# Mutating a minibinder against an ArsR family regulator

The target is an ArsR family transcriptional regulator from Methanobrevibacter.

Target sequence: MKILISNLKGKELVEIAMKNQIDKLISVYSNYNETSLLDQYMTKENIKISTTNAIDACKQLTDIIRHQDTDDEIYVASDGNFLGSMLNFVANKEAADYIFYSFNNQIIQMPRLSINLSETKMKILKSLNETEQTAILIGKNIGISRAMVYKHINSLMEDGLVGQTKQYEKYYLTNAGKMLII

Starting binder: QITLEEALGMSLEEAKRLYGRAIRELEDYRANSEKSGVMPNPNVVWDKRRAVQTFKAAVEELEARQQ

Modelled complex:
Amino acid sequence: MKILISNLKGKELVEIAMKNQIDKLISVYSNYNETSLLDQYMTKENIKISTTNAIDACKQLTDIIRHQDTDDEIYVASDGNFLGSMLNFVANKEAADYIFYSFNNQIIQMPRLSINLSETKMKILKSLNETEQTAILIGKNIGISRAMVYKHINSLMEDGLVGQTKQYEKYYLTNAGKMLII
Amino acid sequence: QITLEEALGMSLEEAKRLYGRAIRELEDYRANSEKSGVMPNPNVVWDKRRAVQTFKAAVEELEARQQ
Repeated sequence: MKILISNLKGKELVEIAMKNQIDKLISVYSNYNETSLLDQYMTKENIKISTTNAIDACKQLTDIIRHQDTDDEIYVASDGNFLGSMLNFVANKEAADYIFYSFNNQIIQMPRLSINLSETKMKILKSLNETEQTAILIGKNIGISRAMVYKHINSLMEDGLVGQTKQYEKYYLTNAGKMLII
Repeated sequence: QITLEEALGMSLEEAKRLYGRAIRELEDYRANSEKSGVMPNPNVVWDKRRAVQTFKAAVEELEARQQ
């Protein structure tokens, strides 16, 4: 099936749905479920997203994509509000098939924008999700040398995914790092 | 990555086999990520999703040609 996941409610939603022959709409909202133009004809599911915590919002949106069938084609359409921005991030992270952005009555198909992470970098992020760690402990936990840990960590810090404590040279996940590995 | 045009050059039987393989490879990649606790790489997921959609489209078209 072609699945459209969106926080849009207006004509742009209808245009995307019709042009792409969408089979199912999953409408997401954070505060109040606003009526969309499609709610009377197509809306199959409405999902409230808790936005009090960015990590929890990211988890909820990620779960929506991951619950679709393996052979579903995933379309995401968002705007510039908080929920829309988080949906766009999740769409890129989860490798959605098509990503649309609504701005000033325009529909823009966005190119896929992905961070290039090696398997080793992903293992480092996962290890740090358990607790703050020194480079020595990270290397022990994932089976690489301390020198290799420093190389990858420096790249992850430059990308904003990992931070460092000032006193103990421990590394930790930033909120961006926590969201990326969900 | 095989294109849809290339996949349409296959027999229906071969396209169905590669479609089933593409589904299994994506499901196995996700299952292994959950089991090991290692997050799936988005670039790998995207490549595997493209393969699934390409063979799905090829199977559907080749079936239509035989009907």

All structures and effects described here come from a model's predictions, and none has been measured.

Mutant 1. R49N, in the binder's third helix, makes binding far less likely, by the model. R49 forms a salt bridge with target D97, lies against target A95, and hydrogen-bonds to the target backbone at D72 and A95. The mutant cannot be placed reliably, probably because short, neutral asparagine cannot span these partners. The starting design remains the current lead.

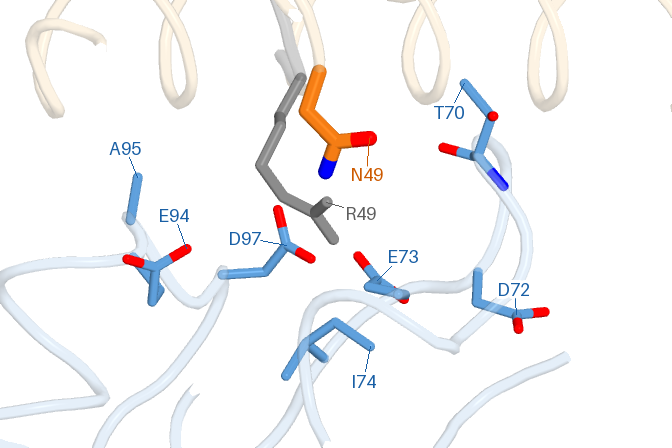
R49N overlaid on the starting pose near target D72, A95 and D97, with the old side chain gray, the new one orange and target residues blue. These views use one predicted model apiece and draw its polar contacts as dashes; only those that persist from model to model count as bonds in the text.

Mutant 2. W46D, one turn earlier in that helix, is predicted to destabilize the complex severely. The tryptophan rests against target A95 and R112, and with aspartate the model finds no convincing arrangement. A carboxylate could in principle pair with arginine, but it appears to be no substitute for the broad ring. W46 is kept.

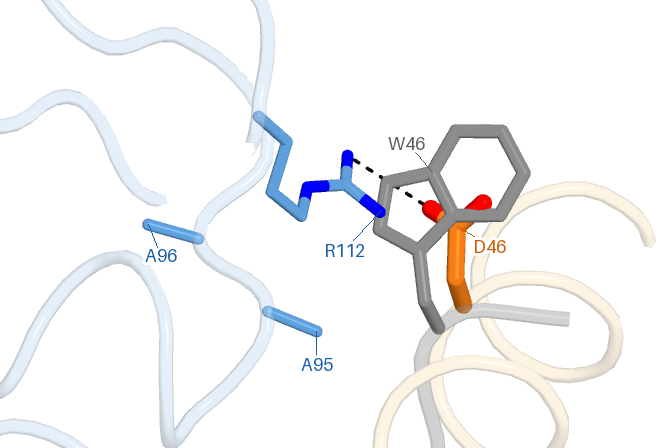
W46D beside target A95, A96 and R112.

Mutant 3. With E27H, in the second helix, the modelled interaction gets weaker. Glutamate both hydrogen-bonds to target T70 and packs against it, whereas histidine makes no consistent contact with the target. Either loss could explain the decline, and the mutation is dropped.

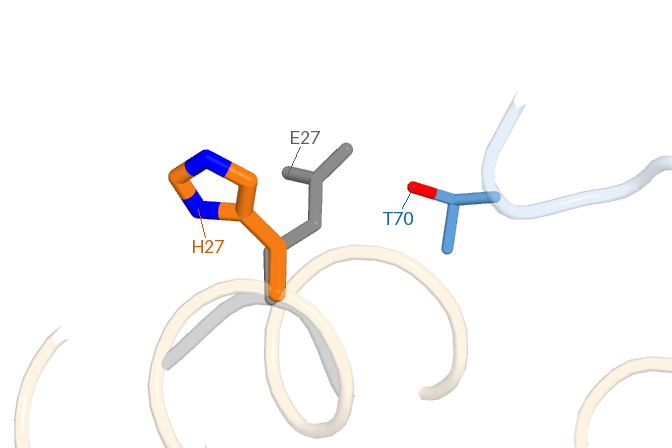
E27H beside target T70.

Mutant 4. R50K, in the third helix, leaves predicted binding essentially unchanged. Lysine keeps the positive charge but loses the salt bridge to target D97, and binder N43 loses its hydrogen bond to target R112. Neither contact seems to contribute much here. The current lead stays as it is.

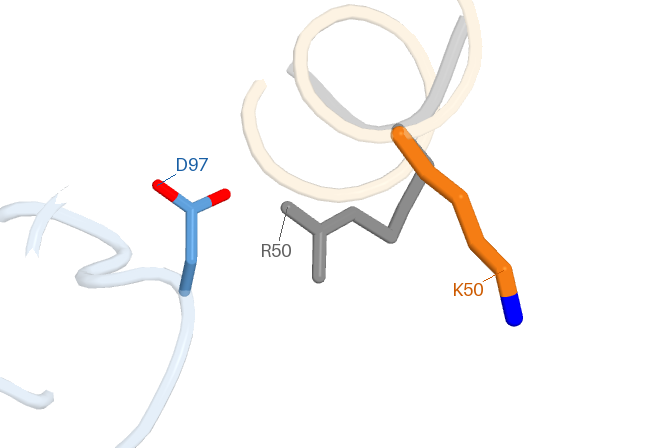
R50K beside target D97.

Mutant 5. Q53E, also in the third helix, greatly weakens the modelled interaction. Glutamine hydrogen-bonds to the backbone of target D71 and lies against target E73, while the mutant has no dependable bound structure. Glutamate is similar in shape but cannot donate a hydrogen bond, and its charge is probably repelled by the target's acidic D71, D72, E73 and D97. Q53 is retained.

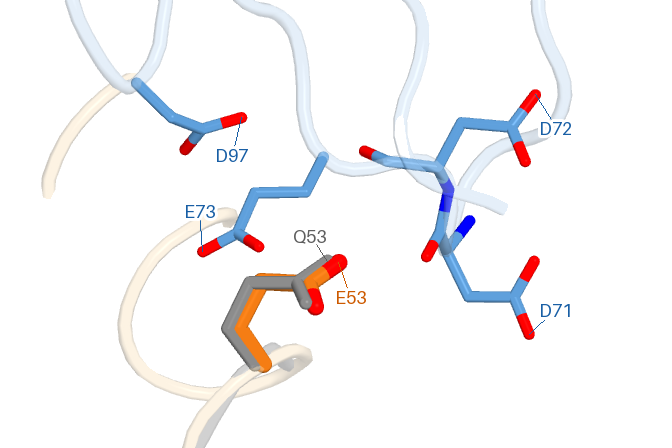
Q53E overlaid on the starting pose, with target D71, D72, E73 and D97.

Mutant 6. M39A, in the loop between the second and third helices, is predicted to stabilize the complex. Methionine touches target M122, L180 and I181, of which alanine reaches only I181. Its neighbours gain contacts, however: binder V38 meets target K126, binder P42 meets target L117, and binder N41 hydrogen-bonds to target E119. The smaller side chain may let the loop settle more favorably, outweighing the loss of binder N43's hydrogen bonds to target R112 and S114 and of binder Q53's contact with target E73. This mutant becomes the current lead.

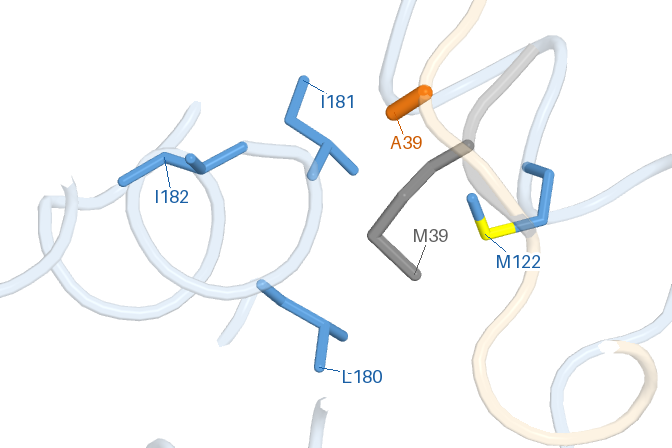
M39A with target M122, L180 and I181.

Mutant 7. R49I leaves the binder much less likely to bind than the current lead, by the model, which cannot settle on a placement. Isoleucine might cover target A95, but its side chain can supply neither arginine's hydrogen bonds to the target backbone nor the salt bridge to target D97. Nonpolar bulk alone seems insufficient, and the mutation is discarded.

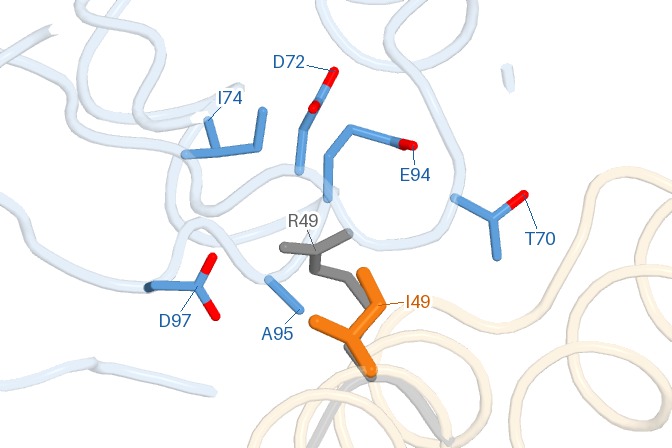
R49I overlaid on the current lead's pose, near target D72, A95 and D97.

Mutant 8. A large predicted destabilization follows R49E, and the bound geometry becomes uncertain. Where arginine offers positive charge and hydrogen-bond donors, glutamate would face target D97 and nearby backbone oxygens with a negative charge. Repulsion plausibly adds to the lost bonds, so R49 stays.

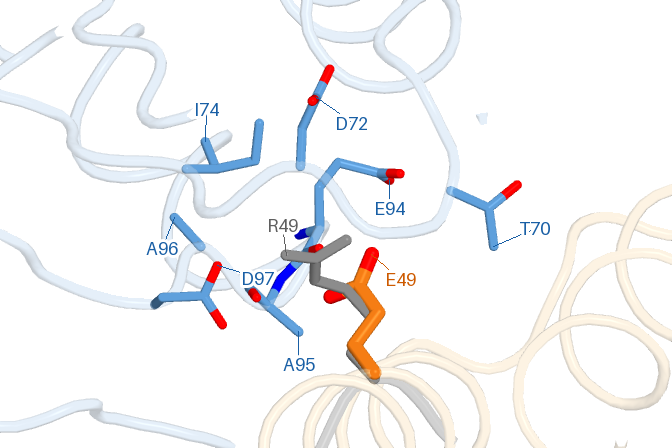
R49E overlaid on the current lead's pose, near target D72, E94, A95 and D97.

Mutant 9. The modelled interaction gets stronger with N41I, in the binder's loop. Asparagine touches target M122 and hydrogen-bonds to target E119 and the backbone of target L117. Isoleucine gives up those bonds but lies across target L117, S118, E119 and M122, suggesting that this patch rewards broad nonpolar coverage. Binder V38 takes over a contact with target M122 from binder P42, and binder V45 gains one with target A95. The backbone of binder S36 now hydrogen-bonds to target K126, while binder N43 loses a bond to the backbone of target L117. N41I joins M39A in the current lead.

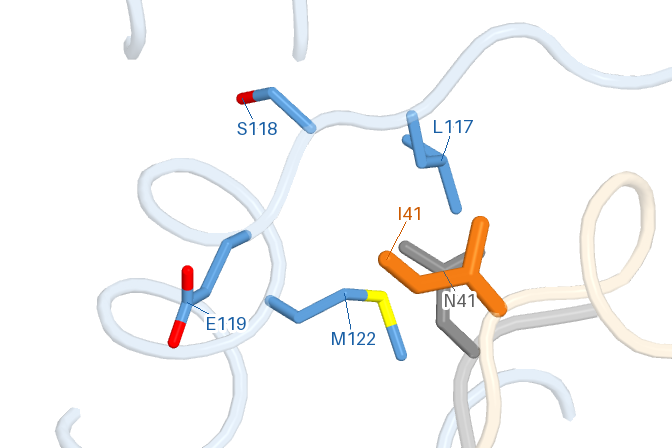
N41I with target L117, S118, E119 and M122.

Mutant 10. Q53R is about as likely to bind as the current lead, by the model. Glutamine's hydrogen bonds to the target backbone at D71 and D72 disappear, but arginine keeps the contact with target E73 and forms a salt bridge with target D97. Binder K56 also pairs with target D71. The new charge pairs appear to offset the lost bonds, and the mutation is not carried forward.

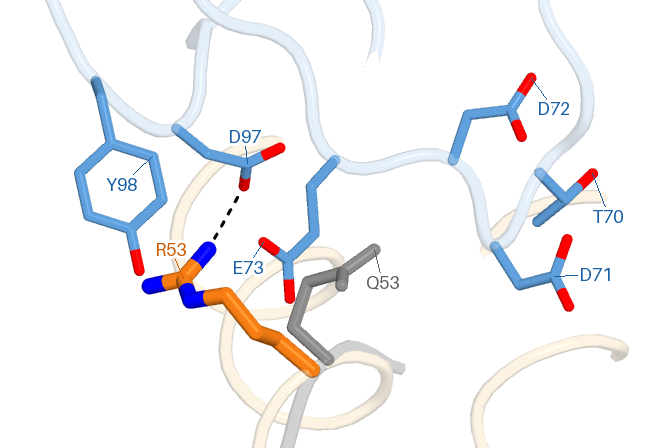
Q53R among target D71, D72, E73 and D97.

Mutant 11. S36W, at the end of the second helix, is predicted to destabilize the complex. The backbone hydrogen bond to target K126 shifts from binder S36 to binder G37, and the tryptophan only grazes that lysine. Binder V38 and V45 lose their respective contacts with target M122 and A95. The large ring seems to disturb nearby packing while adding little of its own, and S36 is kept.

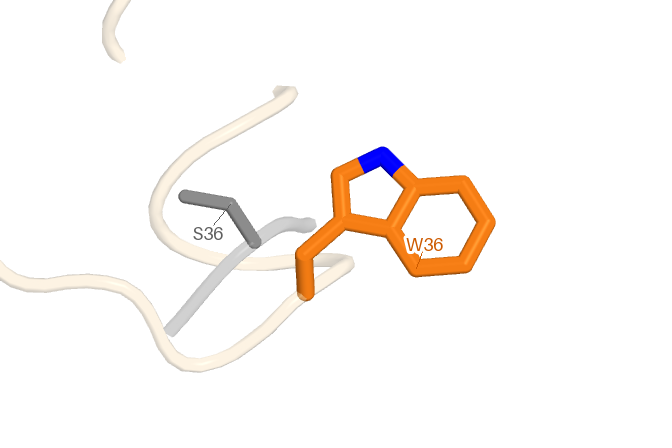
S36W, with no target residue near enough to be drawn.

Mutant 12. E27I makes binding more likely, by the model. Isoleucine loses glutamate's hydrogen bond to target T70 but still packs against it. Since histidine loses both contacts and fares worse, packing on this threonine, which has a methyl group to offer, appears to be what matters. Farther away, binder V38 gains a contact with target K123, and binder R50 forms a salt bridge with target D97. E27I is added to the current lead.

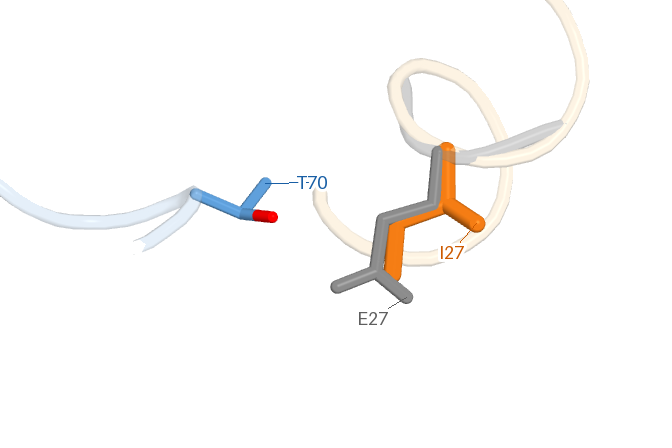
E27I beside target T70.

Mutant 13. Q53N weakens the modelled interaction. Asparagine has the same amide on a side chain one carbon shorter, and it hydrogen-bonds to target D97 instead of the target backbone at D71 and D72. The contact with target E73 goes, as does binder R50's salt bridge to target D97. Reach seems important, since the longer glutamine and arginine both touch target E73. The current lead is unchanged.

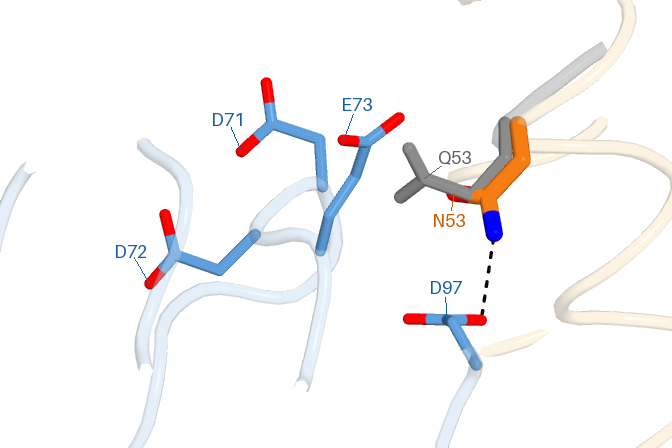
Q53N with target D71, D72, E73 and D97.

Mutant 14. Q53E, now made in a binder carrying three mutations, is again predicted to be strongly destabilizing. No trustworthy placement emerges. The gains elsewhere apparently cannot compensate for removing glutamine's bonds to the target backbone and putting a negative charge beside the target's acidic cluster. The mutation is set aside.

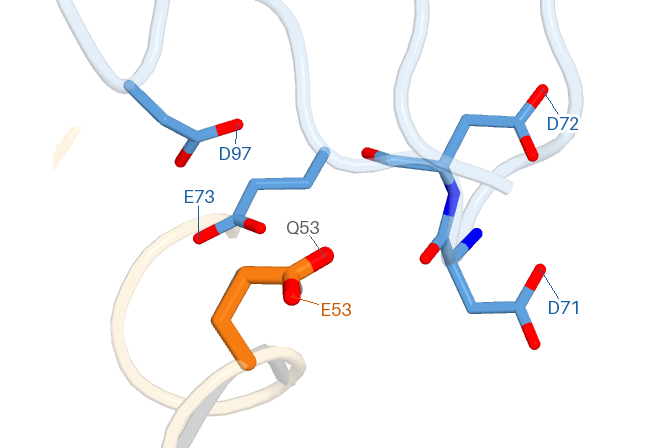
Q53E overlaid on the current lead's pose, with target D71, D72, E73 and D97.

Mutant 15. With A39D, in the loop, the binder is far less likely to bind, by the model, and its position is undetermined. Alanine sits against target I181, close to target M122 and L180. Aspartate would probably have to shed water against these nonpolar side chains with little in return. A39 stays.

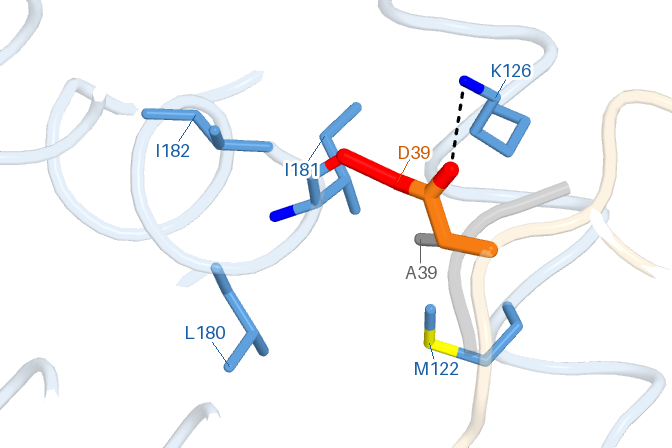
A39D near target M122, K126, L180 and I181.

Mutant 16. The modelled interaction gets much weaker with R49K. Lysine preserves the salt bridge to target D97 and the hydrogen bond to the backbone of target A95, but loses the packing on that alanine and the bond to the backbone of target D72. Binder I41 also parts from target L117, S118 and M122, although binder K56 gains a salt bridge to target D71. Charge alone seems inadequate: arginine's flat, branched tip can hold several partners at once, which may set the orientation of the whole binder. R49 is retained.

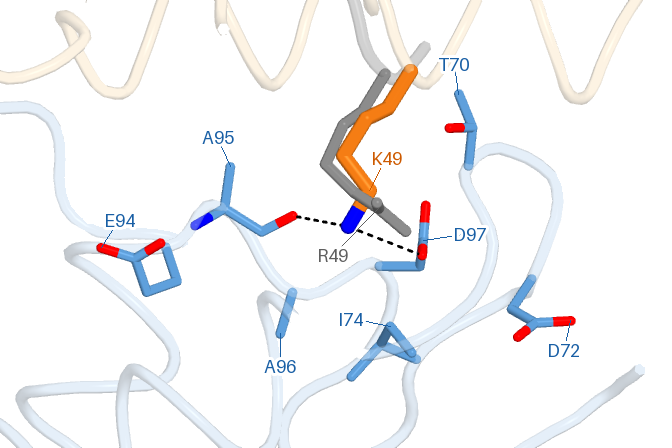
R49K with target D72, A95 and D97.

The best design combines E27I, M39A and N41I. By the model, it is far more likely to bind than the starting design, and its interface is predicted with confidence.

Final binder: QITLEEALGMSLEEAKRLYGRAIRELIDYRANSEKSGVAPIPNVVWDKRRAVQTFKAAVEELEARQQ

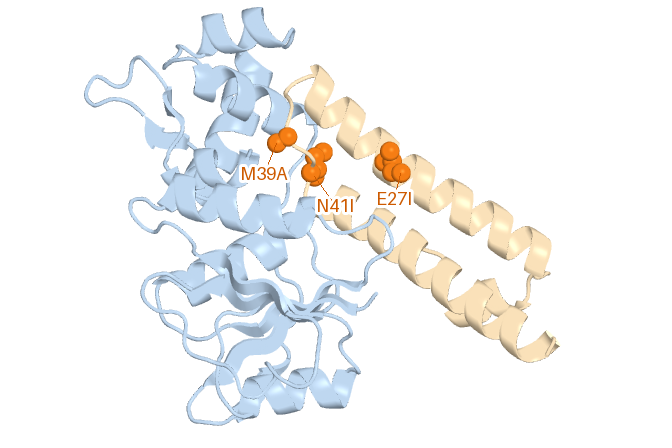
The final complex, with the target pale blue, the binder pale orange, and the side chains of E27I, M39A and N41I as orange spheres.

The predictions favor a binder anchored by its third helix. Position 49 needs arginine to link target D72, A95 and D97, and even lysine falls well short. Tryptophan at 46 covers target A95 and R112, though aspartate is the only alternative examined. Position 53 suits a long hydrogen-bond donor, glutamine or arginine, facing the target's acidic cluster. The salt bridge from binder position 50 appears dispensable.

Around this anchor, the predictions favor nonpolar side chains of fitting size: isoleucine at 27 against target T70, alanine at 39 against target I181, and isoleucine at 41 across the target patch from L117 to M122. They argue against acidic residues at binder positions 39, 46, 49 and 53, a shortened amide at 53, histidine at 27 and tryptophan at 36.